# Reading a minibinder interface on a tetraphosphatase

The surface this binder covers combines the edges of several strands with the loops beside them, and offers aromatic rings, a methionine and a number of basic side chains. It belongs to the asymmetrical bis(5'-nucleosyl)-tetraphosphatase from Planctomycetia. The binder has 63 residues, with four strands and a helix.

Target sequence: MGKDSEPIRAAGVLLFRQTPGREFLLMRHPDRWDLPKGHLEPGESEEQAALRELEEETGIPREAVRLDPRFRYESRYEVRPRRQPNRWVPKVLAIFLGELVEPHEVHVTEHDSYRWWPWPPQASIQKMAIDPLLKAVADYWQEPLRWGESDGEDLHEDRR

Starting binder sequence: MSEELFSERDGDITYVAVVDADGDLRVEKRDGNDPVEYVDENAKDPRARRFVRRAFAEARRRQ

Backbone model:
């Protein structure tokens, strides 16, 4: 591995909407949840790649999405790329926080389905890739998550 | 679309080789069917390292 490994760069979006409460978009594979994401193309910024991949995978045009300029989440893990098969290399995945600024339907292209999840989630969704991202967003918004056992901070006053 | 290449169960733990939509191979550890962490060649568990080497070799054969 060492410093001779050029990281593979990828980018994606955690997309939010307001209707009527805040919800976020996750994409469904047969055995896990994921985000719209993919490799950067030559000359792209991370933000450009994130918005392109969102459009390609959901049909939501990049013009309908506003990225938060102050939020960038980074995940690193090892992959073996198809085109350079002789070693494991780091993959750096940058996730941006996006807001849907007008209604749009989701048209899945590469996933089995999708779901708009209510924010905050009431329980862990997926320990790999999803939960850490959601905790980072919660910290950024100063809205700590409470997983599954209690009535949470946002519950109505008459519950506990 | 991400697809499982193959997996190996060892008790309650399963190691899974996955090729994602970009064609990148990764290895993940699952507890039952729940993905819990990424695994690489520096894993402490020798079974994990063996699976990682097998996944690398298998992906190369399929090129």
């Amino acid at each position: 591995m060492g410093k001779d490994s050029e990281p593979i760069r990828a980018a994606g979006v955690l997309l939010f909407r307001q209707t009527p409460g805040r919800e976020f978009l996750l994409m469904r594979h047969p055995d896990r949840w994921d985000l719209p994401k993919g490799h950067l193309e030559p000359g792209e910024s991370e933000e450009q790649a994130a918005l392109r991949e969102l459009e390609e995978e959901t049909g939501i045009p990049r013009e309908a999405v506003r990225l938060d300029p102050r939020f960038r989440y980074e995940s690193r893990y090892e992959v073996r790329p198809r085109r350079q098969p002789n070693r494991w290399v780091p993959k750096v995945l940058a996730i941006f926080l996006g807001e849907l600024v007008e209604p749009h339907e989701v048209h899945v292209t590469e996933h089995d389905s999708y779901r708009w999840w209510p924010w905050p989630p009431q329980a862990s969704i997926q320990k790999m890739a999803i939960d850490p991202l959601l905790k980072a967003v919660a910290d950024y918004w100063q809205e700590p998550l409470r997983w599954g056992e209690s009535d949470g901070e946002d519950l109505h006053e008459d519950r506990r | 679309m991400s697809e499982e290449l193959f997996s190996e169960r060892d008790g309650d733990i399963t190691y899974v080789a996955v090729v994602d939509a970009d064609g990148d191979l990764r290895v993940e550890k699952r507890d039952g069917n729940d993905p819990v962490e990424y695994v690489d060649e520096n894993a402490k568990d020798p079974r994990a390292r063996r699976f990682v080497r097998r996944a690398f070799a298998e992906a190369r054969r399929r090129q």

All structures and binding changes here come from computer prediction, not from laboratory measurement. Each design is made from, and compared with, the best one so far, called the reference. Mutations are always in the binder.

## Strands and helix against Met128 and Trp88

The binder's Glu28, on its third strand, rests against the target's Met128. What happens when E28V puts a small hydrophobic side chain there? Predicted binding is sharply reduced, and no reliable bound arrangement emerges. That leaves no new contacts to interpret, though it suggests that a greasy neighbor is not reason enough to remove a carboxylate.

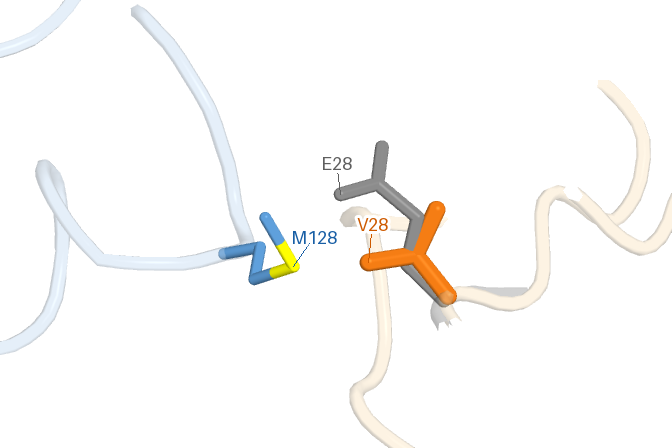
E28V overlaid on the earlier pose beside Met128, with the old side chain gray, the new one orange and target residues blue. Here and below, any dashes link polar atoms that lie close in one sampled model; the text follows the consensus of the predictions, so the two can differ.

On the binder's helix, Val52 lies against the target's Trp88. How does V52S fare? It is a poorer predicted binder. Serine hardly reaches the ring, and although the binder's Asp40 and Glu41 now meet Trp88 and its Asp34 meets the target's Lys127, these additions apparently do not replace valine's nonpolar contact.

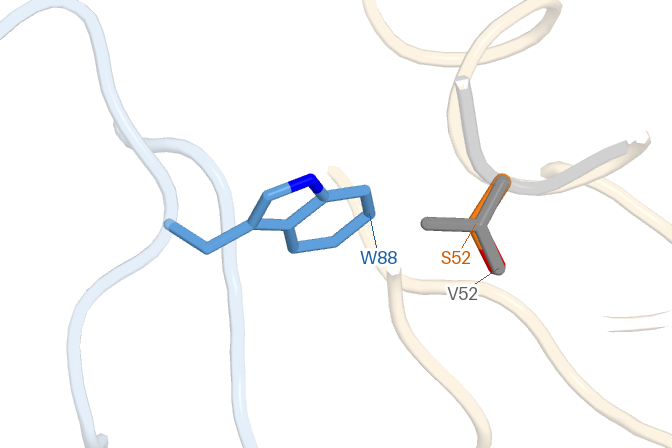
V52S beside the target's Trp88.

The binder's Tyr38, on the fourth strand, touches the target's Tyr77 and Met128. What does Y38P do? The modelled interface deteriorates severely, and the binder's placement becomes uncertain. Proline lacks a backbone NH and fits poorly into most strands, so it may distort this edge of the sheet.

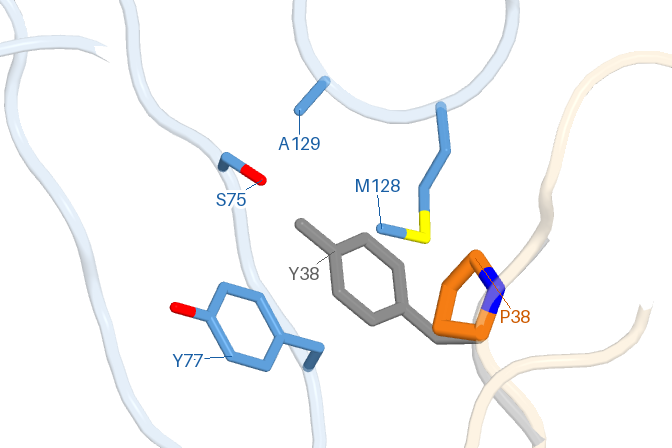
Y38P overlaid on the earlier pose, with the target's Ser75, Tyr77, Met128 and Ala129.

From the binder's helix, Phe56 spreads across the target's Arg80, Asn86, Arg87 and Trp88. What follows from F56K, which trades the ring for a positively charged chain? Predicted binding is essentially unchanged, and the reference keeps phenylalanine. Lysine retains only the contact with Trp88. Its long chain may lie well against the indole, though the contacts do not explain why the other losses cost so little.

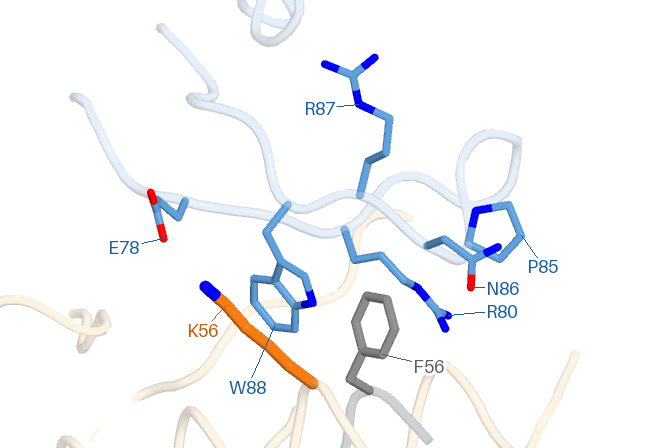
F56K among the target's Arg80, Asn86, Arg87 and Trp88.

## The acidic loop and the sheet's edge

The binder's Asp22 sits in a loop against the target's Gly38 and His39. It hydrogen-bonds to the His39 backbone and forms a salt bridge with Lys91, but also lies near the like-charged Glu53. How does removing its side chain with D22G play out? The mutation is predicted to impair binding. Glycine only grazes His39, while the binder's Asp24 gains contact with the target's Pro81. The lost polar bonds probably outweigh any relief from repulsion.

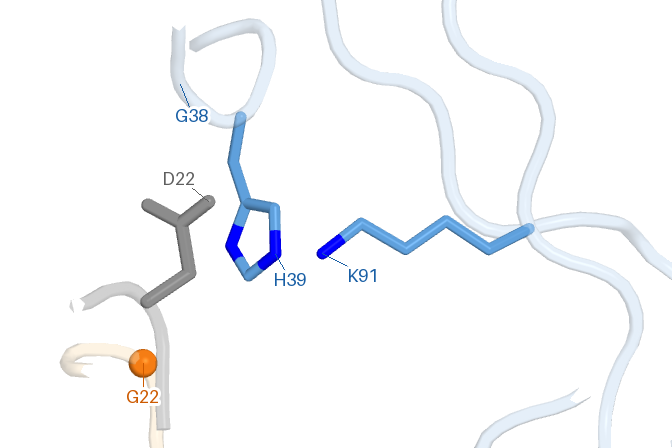
D22G near the target's Gly38, His39 and Lys91.

On the binder's fourth strand, Glu37 only brushes the target's Met128. What comes of placing an aromatic ring there with E37F? Predicted binding is reduced. Phenylalanine meets Leu155 and His156 in the target's C-terminal tail, which also forms backbone hydrogen bonds with the binder's Tyr38 and, through Glu157, a salt bridge with the binder's Lys29. Such a tail may well be flexible, making these extra contacts worth little.

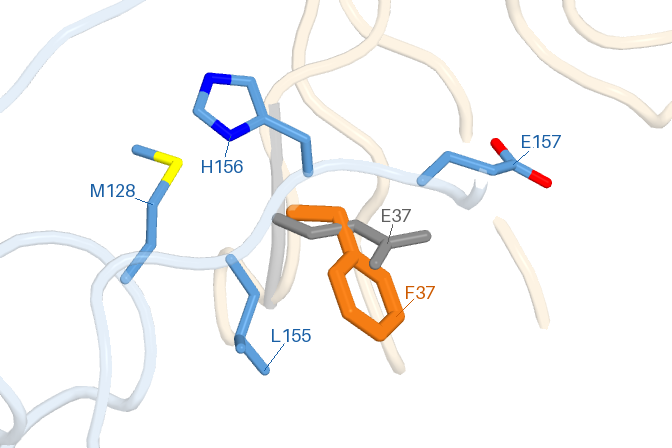
E37F with the target's Met128, Leu155, His156 and Glu157.

Back in the binder's loop, Asp22 bonds to the target's His39 and Lys91. What if D22V supplies a nonpolar side chain instead? The modelled interface deteriorates. Valine leans on His39 but can form neither of aspartate's side-chain bonds, and the binder's Asp24 also loses its salt bridge to Lys91. New contacts with the target's Pro81, Arg82 and Asn86 do not compensate. Together with glycine, this suggests that position 22 needs the carboxylate more than bulk.

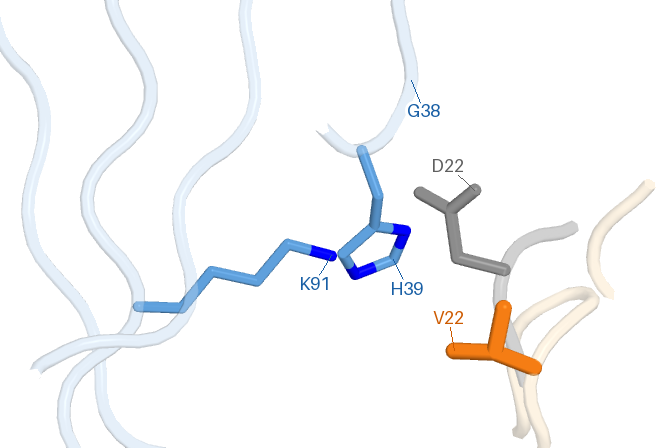
D22V near the target's Gly38, His39 and Lys91.

## Around Arg80

F56Y adds just a hydroxyl to the binder ring that covers the target's Arg80, Asn86, Arg87 and Trp88. How does the interface respond? This design is a poorer predicted binder. Tyrosine hydrogen-bonds to Arg80 and Asn86 but leaves Arg87 and Trp88, and the binder's Ala59 slips off Arg80. Since lysine kept Trp88 and held level, losing the tryptophan may be part of the cost.

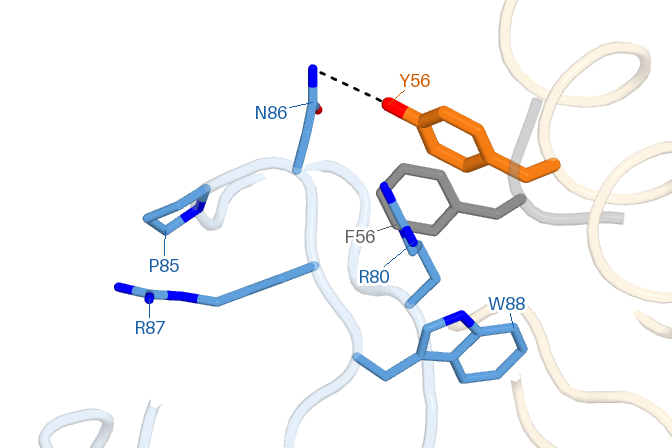
F56Y with the target's Arg80, Asn86, Arg87 and Trp88.

The binder's Leu25, on the third strand, makes a backbone hydrogen bond with the target's Arg80 and nestles against both Arg80 and Trp88. What is the effect of enlarging it with L25W? Predicted binding is reduced. Both interactions with Arg80 survive, but the contact with Trp88 disappears. The broad indole probably cannot settle into the space that leucine fills.

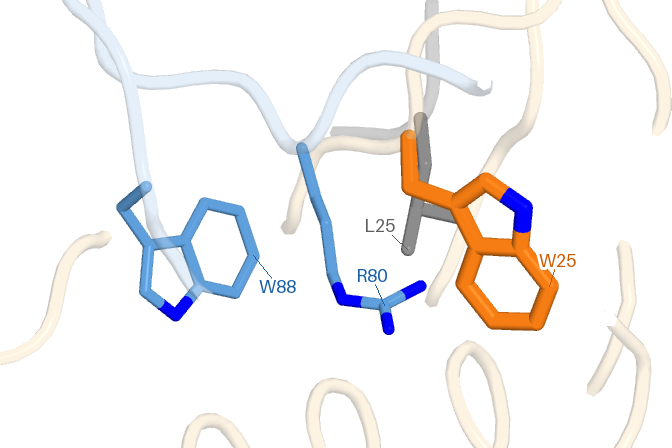
L25W beside the target's Arg80 and Trp88.

Next door, the binder's Asp24 hydrogen-bonds to the target's His39, touches Val79 and pairs with Lys91. How is D24Y received? The mutation is predicted to impair binding greatly, and the complex can no longer be modelled with confidence. Tyrosine removes the charge and adds considerable bulk, either of which could upset a site that seems fitted to a short acid.

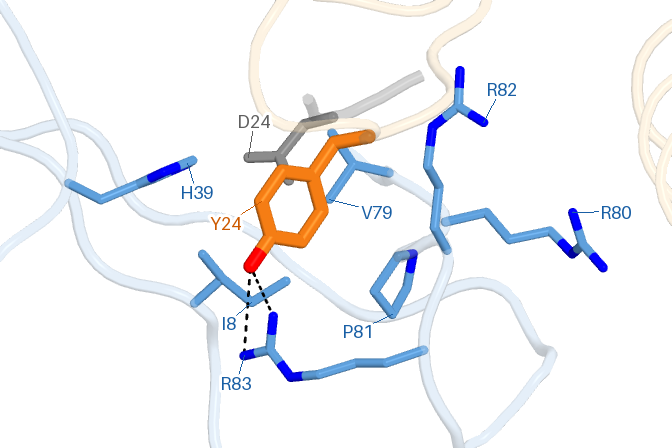
D24Y with the target's His39, Val79, Arg80, Pro81 and Arg82.

## The Met128 patch and Lys91

The binder's Glu37 makes only glancing contact with the target's Met128. What does reversing its charge with E37K bring? Predicted binding is heavily reduced, with no trustworthy docking. The old contact does not explain this. Both replacements here remove an acid and fare worse, so general attraction to a basic surface may be involved, with lysine adding repulsion.

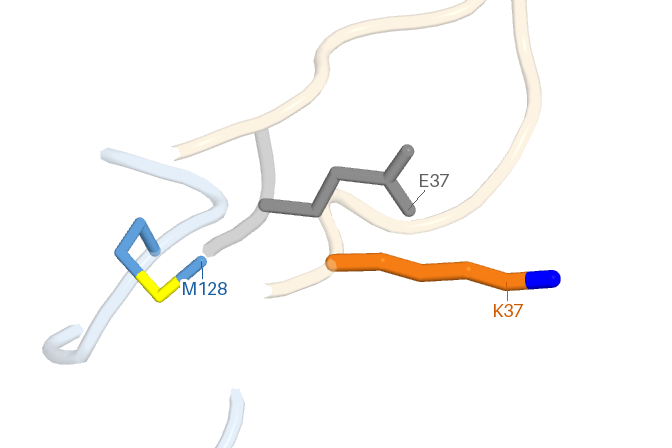
E37K overlaid on the earlier pose beside the target's Met128.

The binder's Tyr38 lies against the target's Tyr77 and Met128. What happens when Y38I swaps its ring for a branched aliphatic chain? The modelled interface improves, and this design becomes the reference. Isoleucine touches the same partners, so the contacts alone do not account for the gain. Unlike proline, it strongly favors strands, and it may steady the sheet while preserving hydrophobic packing.

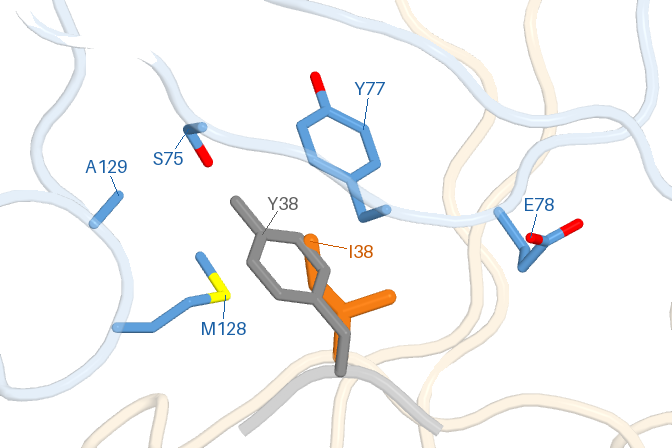
Y38I beside the target's Tyr77 and Met128.

On the binder's second strand, Asp20 forms a salt bridge with the target's Lys91. With Ile38 now in place, how does D20T do? It is a much poorer predicted binder. Threonine finds no lasting partner, and the binder's Asp22 loses its contact with Gly38 and its bond to the His39 backbone. A new hydrogen bond from the binder's Arg26 to the target's Tyr77 does not make up for this. Asp20 may help position the whole acidic loop.

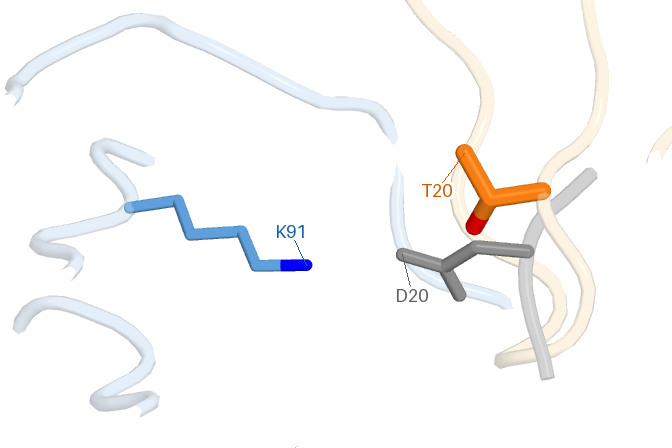
D20T near the target's Lys91.

In the present reference, the binder's Glu28 touches the target's Met128 and also forms a salt bridge with Arg32. What results from shortening it with E28D? Predicted binding is improved, and the reference now carries Y38I+E28D. Aspartate keeps the Met128 contact but gives up the salt bridge.

Elsewhere, the binder's Val36 regains contact with the target's Lys127, the binder's Arg30 moves away from the like-charged Arg32, and the binder's Gly23 loses a backbone hydrogen bond to the target's Arg82. The shorter acid may let the sheet sit more comfortably while retaining the charge that valine lacked.

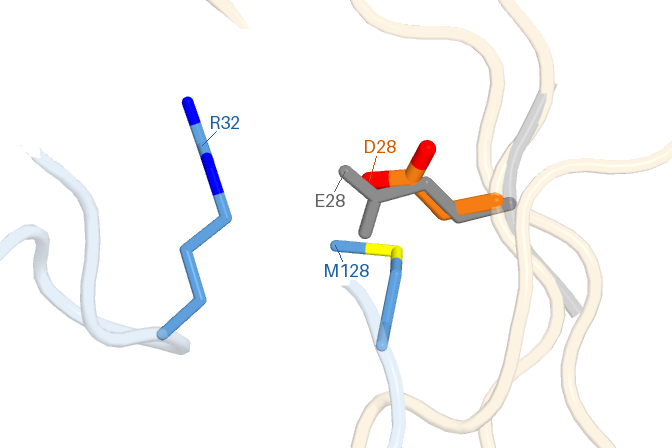
E28D with the target's Arg32 and Met128.

## The His39 site and the Trp88 loop

The binder's Asp24 now touches the target's Val79 and Pro81 while bonding to His39 and Lys91. What does D24E, one methylene longer with the same charge, change? The modelled interface deteriorates drastically, and no dependable binding position is found. With tyrosine also faring badly, the likely lesson is that this site demands aspartate's short reach, and charge alone is insufficient.

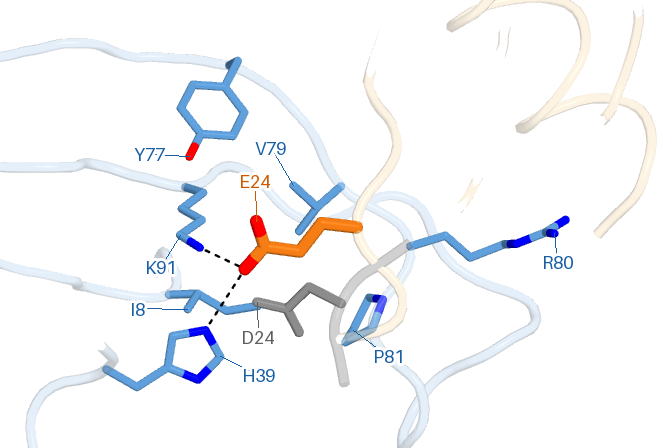
D24E with the target's His39, Val79, Pro81 and Lys91.

The binder's Phe56 still covers the target's Arg80, Asn86, Arg87 and Trp88. How does F56E fare beside these arginines? The mutation is predicted to impair binding. Glutamate touches Arg80, forms a salt bridge with it and hydrogen-bonds to Trp88, but no longer rests on the tryptophan, Asn86 or Arg87. The polar bonds may not repay the lost packing and the cost of stripping water from a carboxylate.

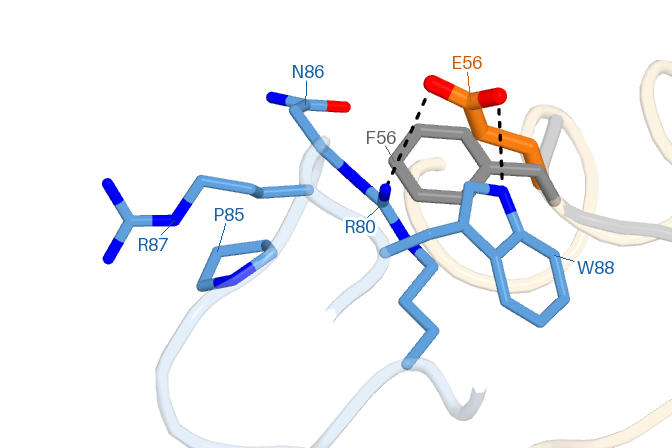
F56E with the target's Arg80, Asn86, Arg87 and Trp88.

What about F56Q, which replaces the same ring, with the same target partners, by a neutral amide? Predicted binding is markedly reduced. Glutamine lies against Arg80 and Trp88 and hydrogen-bonds to the backbone of the target's Pro85, while the binder's Ala59 loses Arg80. Touching Trp88 is therefore not sufficient, and the contacts leave unexplained why glutamine does so much worse than lysine did in an earlier reference.

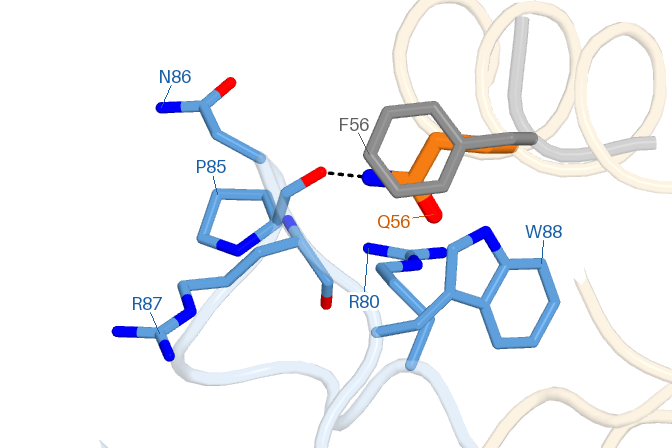
F56Q with the target's Arg80, Pro85, Asn86, Arg87 and Trp88.

## What the target wants

The best design overall is Y38I+E28D, a far better predicted binder than the start, with a confidently modelled interface.

Final binder sequence: MSEELFSERDGDITYVAVVDADGDLRVDKRDGNDPVEIVDENAKDPRARRFVRRAFAEARRRQ

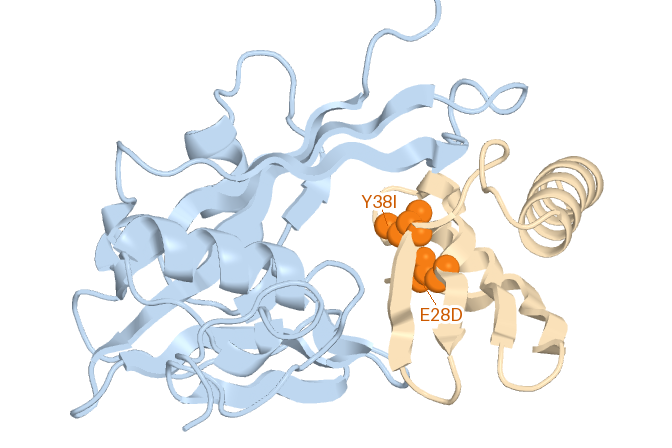
The final complex, with the target pale blue, the binder pale orange and the side chains changed by Y38I+E28D as orange spheres.

The predictions favor a cluster of aspartates at binder positions 20, 22 and 24, all pairing with the target's Lys91, with the latter two also bonding to His39. Neutral replacements fare worse at each, and at 24 so does a longer acid.

Around the target's Arg80 and Trp88, they favor nonpolar side chains: leucine at binder position 25, valine at 52 and phenylalanine at 56, where lysine is also tolerated. Near the target's Tyr77 and Met128, they favor isoleucine at binder position 38, aspartate at 28 and keeping glutamate at 37. The modelled complex also holds backbone hydrogen bonds from the binder's Leu25 to the target's Arg80, and from its Pro35 and Val36 to the target's Met128.

The predictions disfavor proline at binder position 38, bulky rings at 24, 25 or 37, valine at 28, serine at 52 and a positive charge at 37. They also warn against trading packing for extra polar bonds at position 56, where tyrosine, glutamate and glutamine each add such bonds and each reduce predicted binding.